Q: How does a nanobody grip a largely helical surface where greasy side chains lie among polar amides and positively charged lysine and arginine? That is the problem posed by this site on a DUF1318 domain-containing protein from Enterobacterales.

The target sequence is: MKKRVLWLMAIGGLFSSMAMALTLDEAKTQGRLGETLSGYVAPVKQDAQTLELVSRINNGRSEQYQQVAQANHITIDQVARMAGQKLVARAQPGEYVRGINGQWLKK

The starting nanobody is: EVQLVESGGGLVQPGRSLTLSCAASGFTSSIDYMGWYRQAPGKQRELVAAIADGSTDYADSVKGRFTISRDNAKNSIYLQMNSLRPEDTALYYCAALEDDYFRLYWGQGTQVTVSS

The two are predicted to dock like this:
């Protein structure tokens, strides 16, 4: 009986994890991550779900920034900084942002 | 079509000031990010100053000497350049980033030359 209960909790846990896949907008609203002036998101929370989302978002952004950098003959870091300033400026009230000094600010 | 037209460049002595202007036209959507970039001969184009929704960003080499400002009514940005140095010599470009498509627009550039 205990094995069956634990098995159901493990299945429920796996289902809950899949059901709690976060979007970027949801994670920003929940304060789990924030925009930075570097142009990449950074984790506010250090749980596995947040870290996985941060990695996925930043990989996609890196690809986009590279394409823009090549088309405009500037560096990827310049494009990323340009995007970061825009994204930090557009952050909604209650969302976290981080400047070049590494300090989080709640908008 | 989006157009960015720079003006205000010229030849000046070290320690003097210039004001650059960039007039934007032809926008069909909002443009939150605008900025100034510069390119000296043989170098990559680099950020000078940018403004997005009131937030400003400056290259370290110009902090305290240059000021970016924006006049939304005229769809224009400005760069006040004080205490100019020979190292500021470059072609200065206006840039705008379109909000929805991440498309970057450039002006033709205005030359700033700082020499004795």
């Amino acid at each position: 009986m205990k094995k069956r209960v634990l098995w159901l909790m493990a299945i429920g846990g796996l289902f809950s994890s899949m059901a709690m896949a976060l979007t970027l907008d949801e994670a920003k609203t929940q304060g789990r991550l924030g925009e930075t002036l570097s142009g990449y998101v950074a984790p506010v929370k250090q749980d596995a779900q947040t870290l996985e989302l941060v990695s996925r978002i930043n990989n996609g952004r890196s690809e986009q920034y590279q394409q823009v950098a090549q088309a405009n003959h500037i560096t990827i870091d310049q494009v990323a900084r340009m995007a970061g300033q825009k994204l930090v400026a557009r952050a909604q009230p209650g969302e976290y942002v981080r400047g070049i000094n590494g300090q989080w600010l709640k908008k | 079509e989006v157009q960015l037209v720079e003006s205000g460049g010229g030849l000046v002595q070290p320690g003097r000031s210039l004001t650059l202007s960039c007039a934007a036209s032809g926008f069909t959507s909002s443009i939150d990010y605008m900025g100034w970039y510069r390119q000296a001969p043989g170098k990559q184009r680099e950020l000078v100053a940018a403004i997005a929704d009131g937030s400003t960003d400056y290259a370290d080499s110009v902090k305290g000497r240059f000021t970016i400002s924006r006049d939304n009514a005229k769809n224009s940005i400005y760069l006040q350049m004080n205490s100019l140095r020979p190292e500021d010599t470059a072609l200065y470009y206006c840039a705008a980033l379109e909000d929805d498509y991440f498309r970057l627009y450039w002006g033709q550039g205005t030359q700033v030359t700082v020499s004795s």

A: It has to cover nonpolar surface without stranding polar groups away from water or a partner. The complexes here are models, so every structure and binding outcome is predicted, not measured.

At the start, binder Phe102 in the CDR3 loop lies against target Gln64, Tyr65, Val68, Val79 and Ala83. Binder Tyr33, Tyr37, Leu97 and Leu104 gather around target Met82, while CDR2 makes polar contacts with target Arg81 and Gln85. Each trial is compared with the template, meaning the best design so far.

Q: What does the first trial, Asp32Tyr in the binder's CDR1, do?

A: Computed binding goes down. Asp32 only grazes target Arg90, and the tyrosine variant has no reliable pose. Removing a negative charge near that arginine may be the cost.

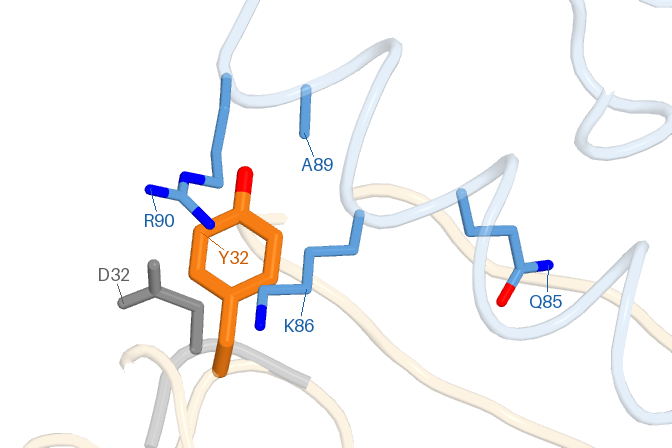
Asp32Tyr is shown near target Gln85, Lys86, Ala89 and Arg90, with the old side chain gray, the new one orange and target residues blue. The close-ups each come from a single predicted structure, whose polar contacts are dashed; the discussion ignores those that don't recur across predictions.

Q: What about Phe102Leu in CDR3?

A: The predicted effect is positive, and this becomes the template. Leucine keeps the packing against target Gln64, Tyr65 and Val68 but gives up Val79 and Ala83, and binder Asp99 loses its salt bridge to target Lys86. Those losses do not explain a gain; perhaps a smaller, more flexible hydrophobic group fits more comfortably.

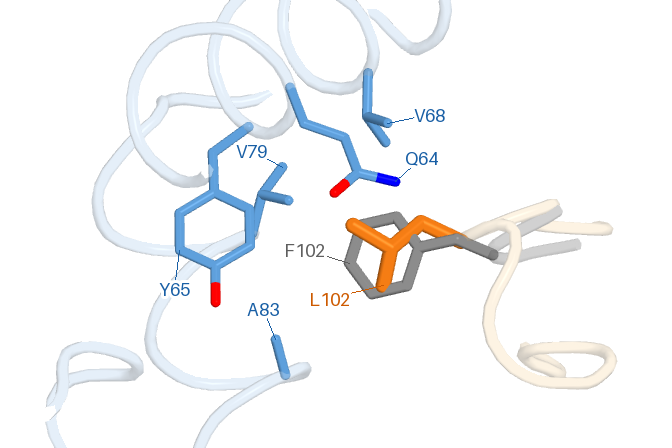
Phe102Leu is shown with target Gln64, Tyr65, Val68, Val79 and Ala83.

Q: And Tyr33Phe in CDR1?

A: It is computed to be strongly unfavorable. Tyr33 rests on target Met82, and the variant cannot be placed with confidence. Phenylalanine keeps the ring, so the hydroxyl appears important, though the packing contact does not reveal why.

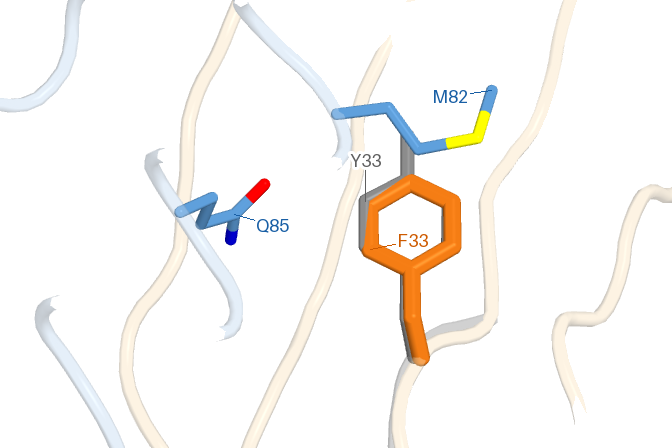
Tyr33Phe is laid onto the template's pose beside target Met82 and Gln85.

Q: How does Leu102Glu fare in CDR3?

A: Computed binding falls sharply. Leucine covers target Gln64, Tyr65 and Val68, whereas glutamate yields no dependable pose. A carboxylate would probably shed water on this uncharged patch without finding a compensating charge.

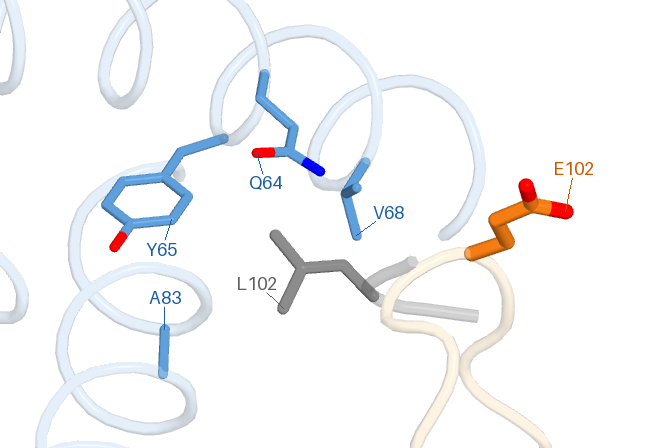
Leu102Glu is overlaid on the template's pose with target Gln64, Tyr65, Val68 and Ala83.

Q: What happens with Asp32Glu in CDR1?

A: The predicted effect is negative. In this template, Asp32 leans on target Lys86 and forms a salt bridge with Arg90; the variant's placement is uncertain. Glutamate retains the charge and adds a methylene, which suggests that reach matters too.

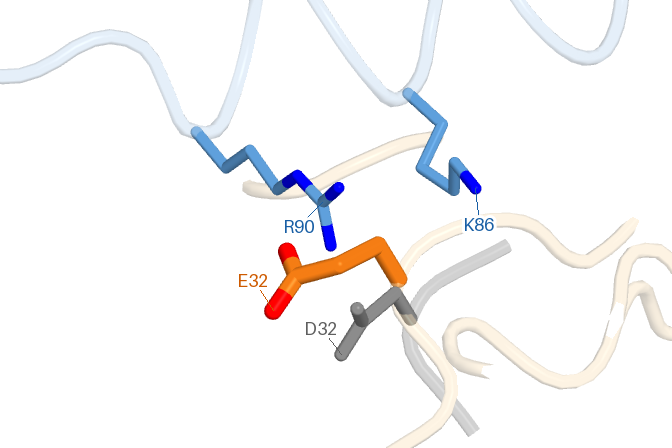
Asp32Glu is shown beside target Lys86 and Arg90.

Q: What comes of pairing Ala52Phe in CDR2 with Leu102Thr in CDR3?

A: Together they send computed binding far down, leaving no trustworthy pose. Ala52 sits against target Gln85, and binder Leu102 against target Gln64, Tyr65 and Val68. One replacement adds bulk and the other polarity, and this trial cannot separate them.

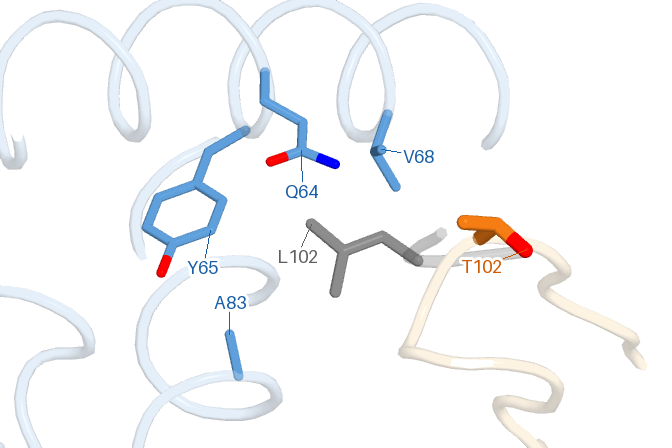
Leu102Thr is laid onto the template's pose near target Gln64, Tyr65, Val68 and Ala83.

Q: And Met34Ser in CDR1?

A: This replacement is computed to be unfavorable. Met34 has no persistent contact with the target and the variant has no clear pose, so contacts offer no explanation. This position usually faces into a nanobody's core, where serine might support the loop less well.

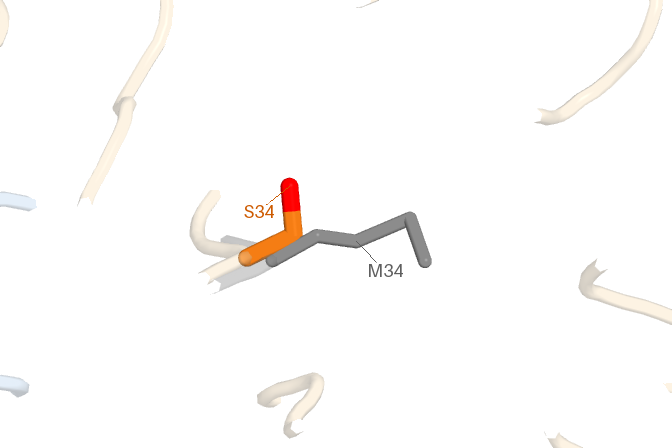
Met34Ser is shown with no target residue close enough to draw.

Q: What about Asp57Gly in CDR2 together with Leu104Phe in CDR3?

A: The predicted effect is strongly negative. In the template, Asp57 forms a salt bridge with target Arg81, and binder Leu104 touches target Asn72 and Met82. The variant, which has no convincing pose, removes that acid and enlarges the hydrophobic group; either or both could be responsible.

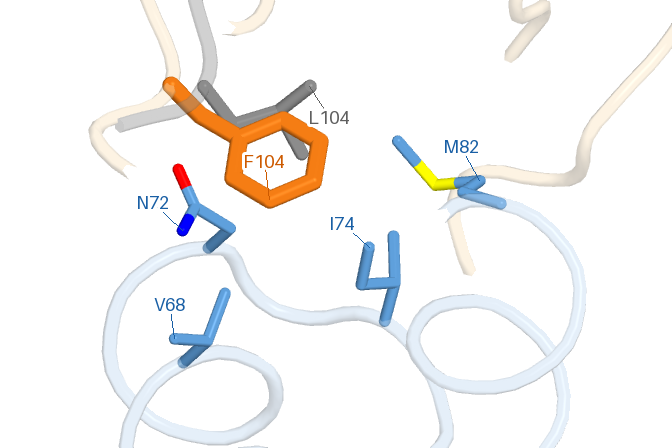
Leu104Phe is shown with target Val68, Asn72, Ile74 and Met82.

Q: What does the binder's Leu102Thr do alone?

A: Computed binding drops steeply. Leucine's packing against target Gln64, Tyr65 and Val68 gives way to an unsettled pose. Threonine is probably too short and polar for this patch. It could account for the earlier paired result, though that leaves the effect of Ala52Phe open.

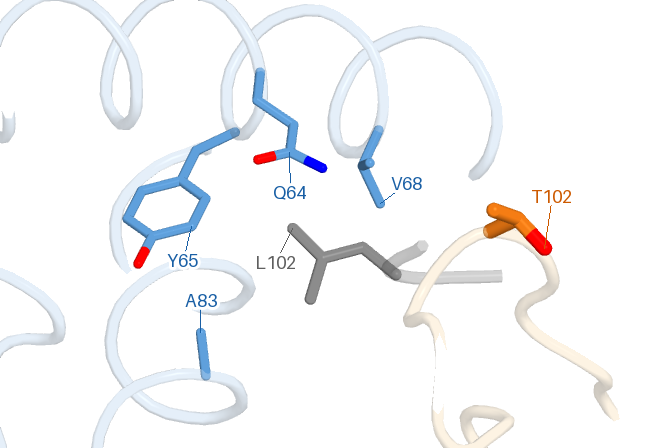
Leu102Thr is overlaid on the template's pose with target Gln64, Tyr65, Val68 and Ala83.

Q: How about Ala52Ser in CDR2?

A: It is computed to be highly unfavorable. Alanine lies against target Gln85, and the serine variant cannot be positioned reliably. Binder Ala50 and Ser55 make backbone hydrogen bonds with that glutamine in the starting model, so an added hydroxyl might disturb a closely fitted arrangement.

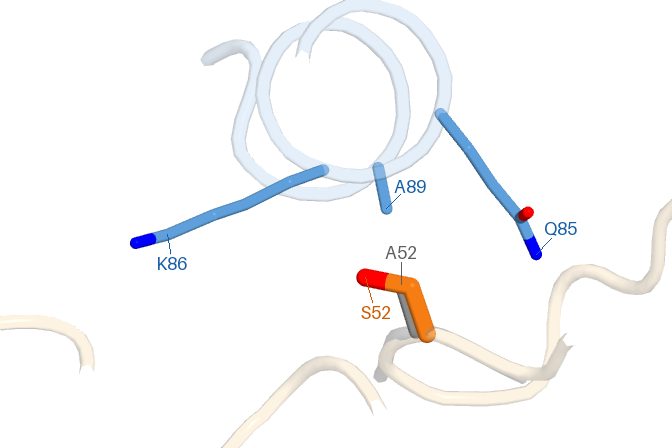
Ala52Ser is shown near target Gln85, Lys86 and Ala89.

Q: What follows from Ile51Glu in CDR2 with Tyr101Phe in CDR3?

A: Computed binding goes up, and both replacements join Leu102 in the template. Binder position 51 only brushes target Gln85 before and after. Tyr101 skims target Gln64, whereas the new phenylalanine settles against target Ala83. In the binder's framework, Trp106 gains packing with target Asn72, and Arg45 loses a backbone hydrogen bond with target Gln78. The new nonpolar contact may help, but neither replacement can take the credit alone.

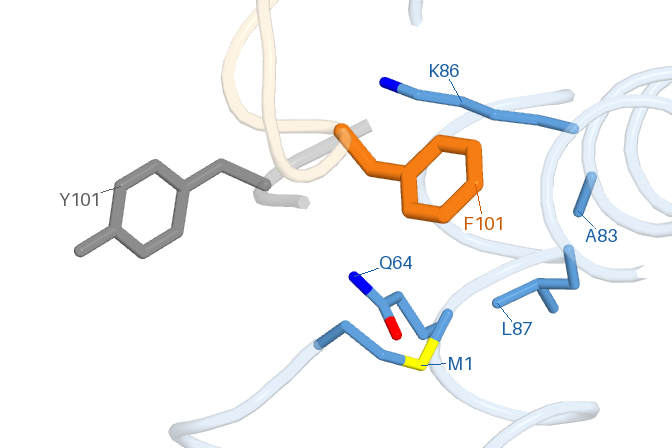
Tyr101Phe is shown with target Met1, Gln64, Ala83, Lys86 and Leu87.

Q: And Asp32Glu with Tyr33Glu, both in CDR1?

A: The predicted effect is large and negative. Asp32 now forms salt bridges with target Lys86 and Arg90, while binder Tyr33 covers target Met82. No reliable pose emerges for the pair. Extra negative charge apparently cannot substitute for that fit, though each replacement's share is unknown.

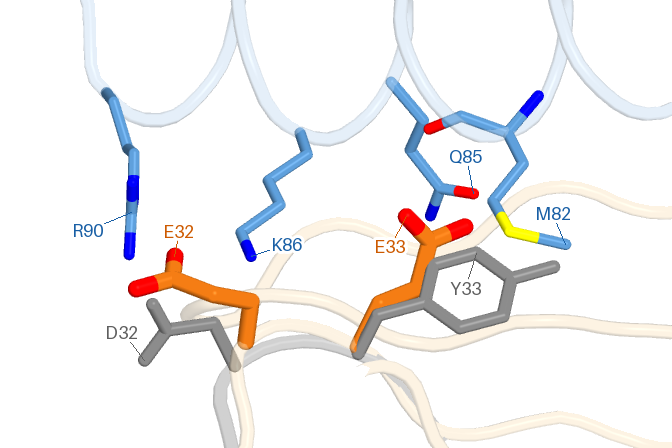
Asp32Glu and Tyr33Glu are laid onto the template's pose near target Met82, Gln85, Lys86 and Arg90.

Q: What does Asp32Tyr do on the present template?

A: Computed binding goes down a long way, and the variant's pose is uncertain. Tyrosine cannot reproduce aspartate's salt bridges to target Lys86 and Arg90. The penalty is larger than in the first trial, plausibly because the aspartate is now more engaged.

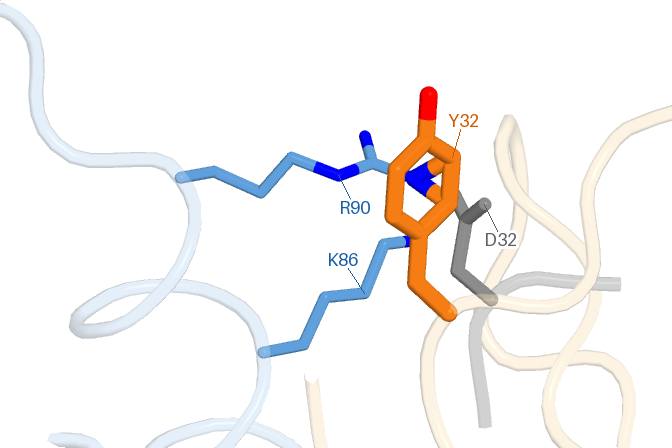
Asp32Tyr is shown beside target Lys86 and Arg90.

Q: And Leu104Phe by itself in CDR3?

A: It is computed to be unfavorable. The ring keeps leucine's contacts with target Asn72 and Met82 and adds Val68 and Ile74. Binder Tyr33 and Leu102 gain packing against target Lys86 and Tyr65, respectively, but binder Tyr37 leaves target Met82. The extra bulk may shift the surrounding fit. The larger loss alongside Asp57Gly hints that the acid matters too, although the templates differ.

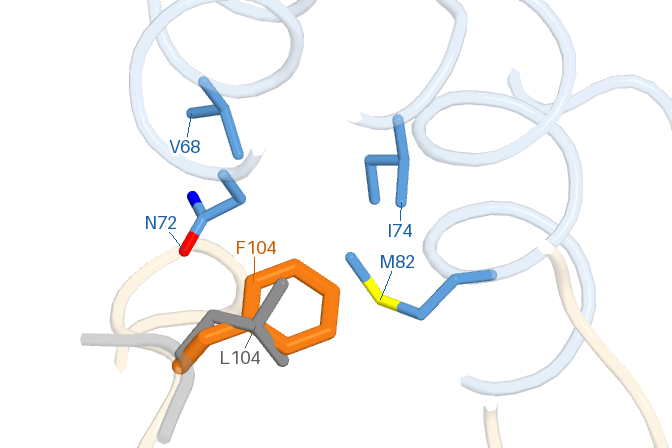
Leu104Phe is shown among target Val68, Asn72, Ile74 and Met82.

Q: What is the result of Leu97Ala in CDR3?

A: Computed binding rises, and the template takes on Ala97. Leucine presses against target Met82, whereas alanine hardly reaches Met82 or Lys86. Binder Tyr33 gains packing against target Lys86, while binder Tyr37 loses target Met82. Those same shifts accompany Leu104Phe, so they do not explain the gain alone. A smaller side chain may give its neighbors room to settle.

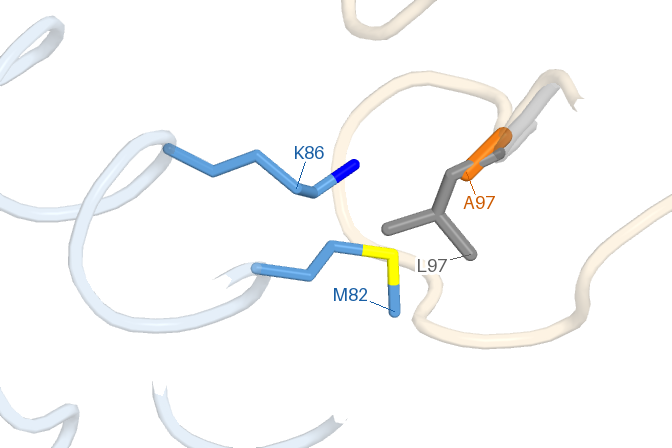
Leu97Ala is shown near target Met82 and Lys86.

Q: What about Ala52Phe by itself in CDR2?

A: The predicted effect is strongly negative. Alanine contacts target Gln85, and phenylalanine extends that to Lys86, Ala89 and Arg90. Touching more surface need not mean fitting better: the ring may crowd the basic residues that pair with binder Asp32.

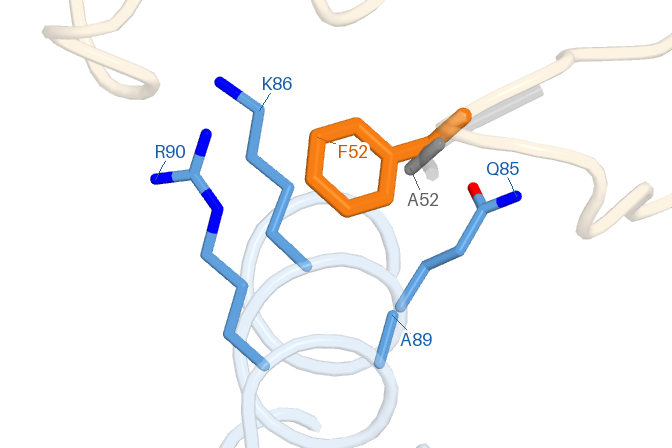
Ala52Phe is shown with target Gln85, Lys86, Ala89 and Arg90.

Q: Which design comes out best overall?

A: The one carrying Ile51Glu, Leu97Ala, Tyr101Phe and Phe102Leu. Its computed binding is far above that of the start, and its interface is predicted with confidence.

Its sequence is: EVQLVESGGGLVQPGRSLTLSCAASGFTSSIDYMGWYRQAPGKQRELVAAEADGSTDYADSVKGRFTISRDNAKNSIYLQMNSLRPEDTALYYCAAAEDDFLRLYWGQGTQVTVSS

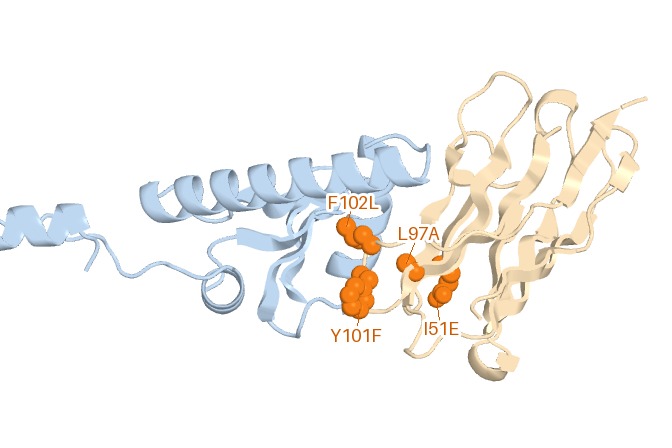
The whole final complex is shown with the target pale blue, the binder pale orange and the side chains that differ from the start as orange spheres.

Q: So what does this target want from a binder?

A: The predictions favor well-fitted hydrophobic packing bordered by acids. Binder position 102 suits a medium-sized nonpolar leucine, which finally lies against target Gln64, Tyr65, Met82 and Ala83. Around target Met82, they favor binder Tyr33 with its hydroxyl, Leu104 and a small Ala97. Framework Tyr37, Arg45 and Trp106 cover target Ile74.

Along the basic edge, binder Asp32 pairs with target Lys86 and Arg90, binder Asp100 with target Arg90, and binder Asp57 with target Arg81. Target Gln85 takes hydrogen bonds from CDR2 beside the binder's small, nonpolar Ala52. Binder Glu51 and Phe101 are supported only as a pair.

On the binder, the predictions argue against lengthening or neutralizing Asp32, putting serine at 34, adding polarity at 52 or 102, and placing phenylalanine at 52 or 104, even where it touches more of the target.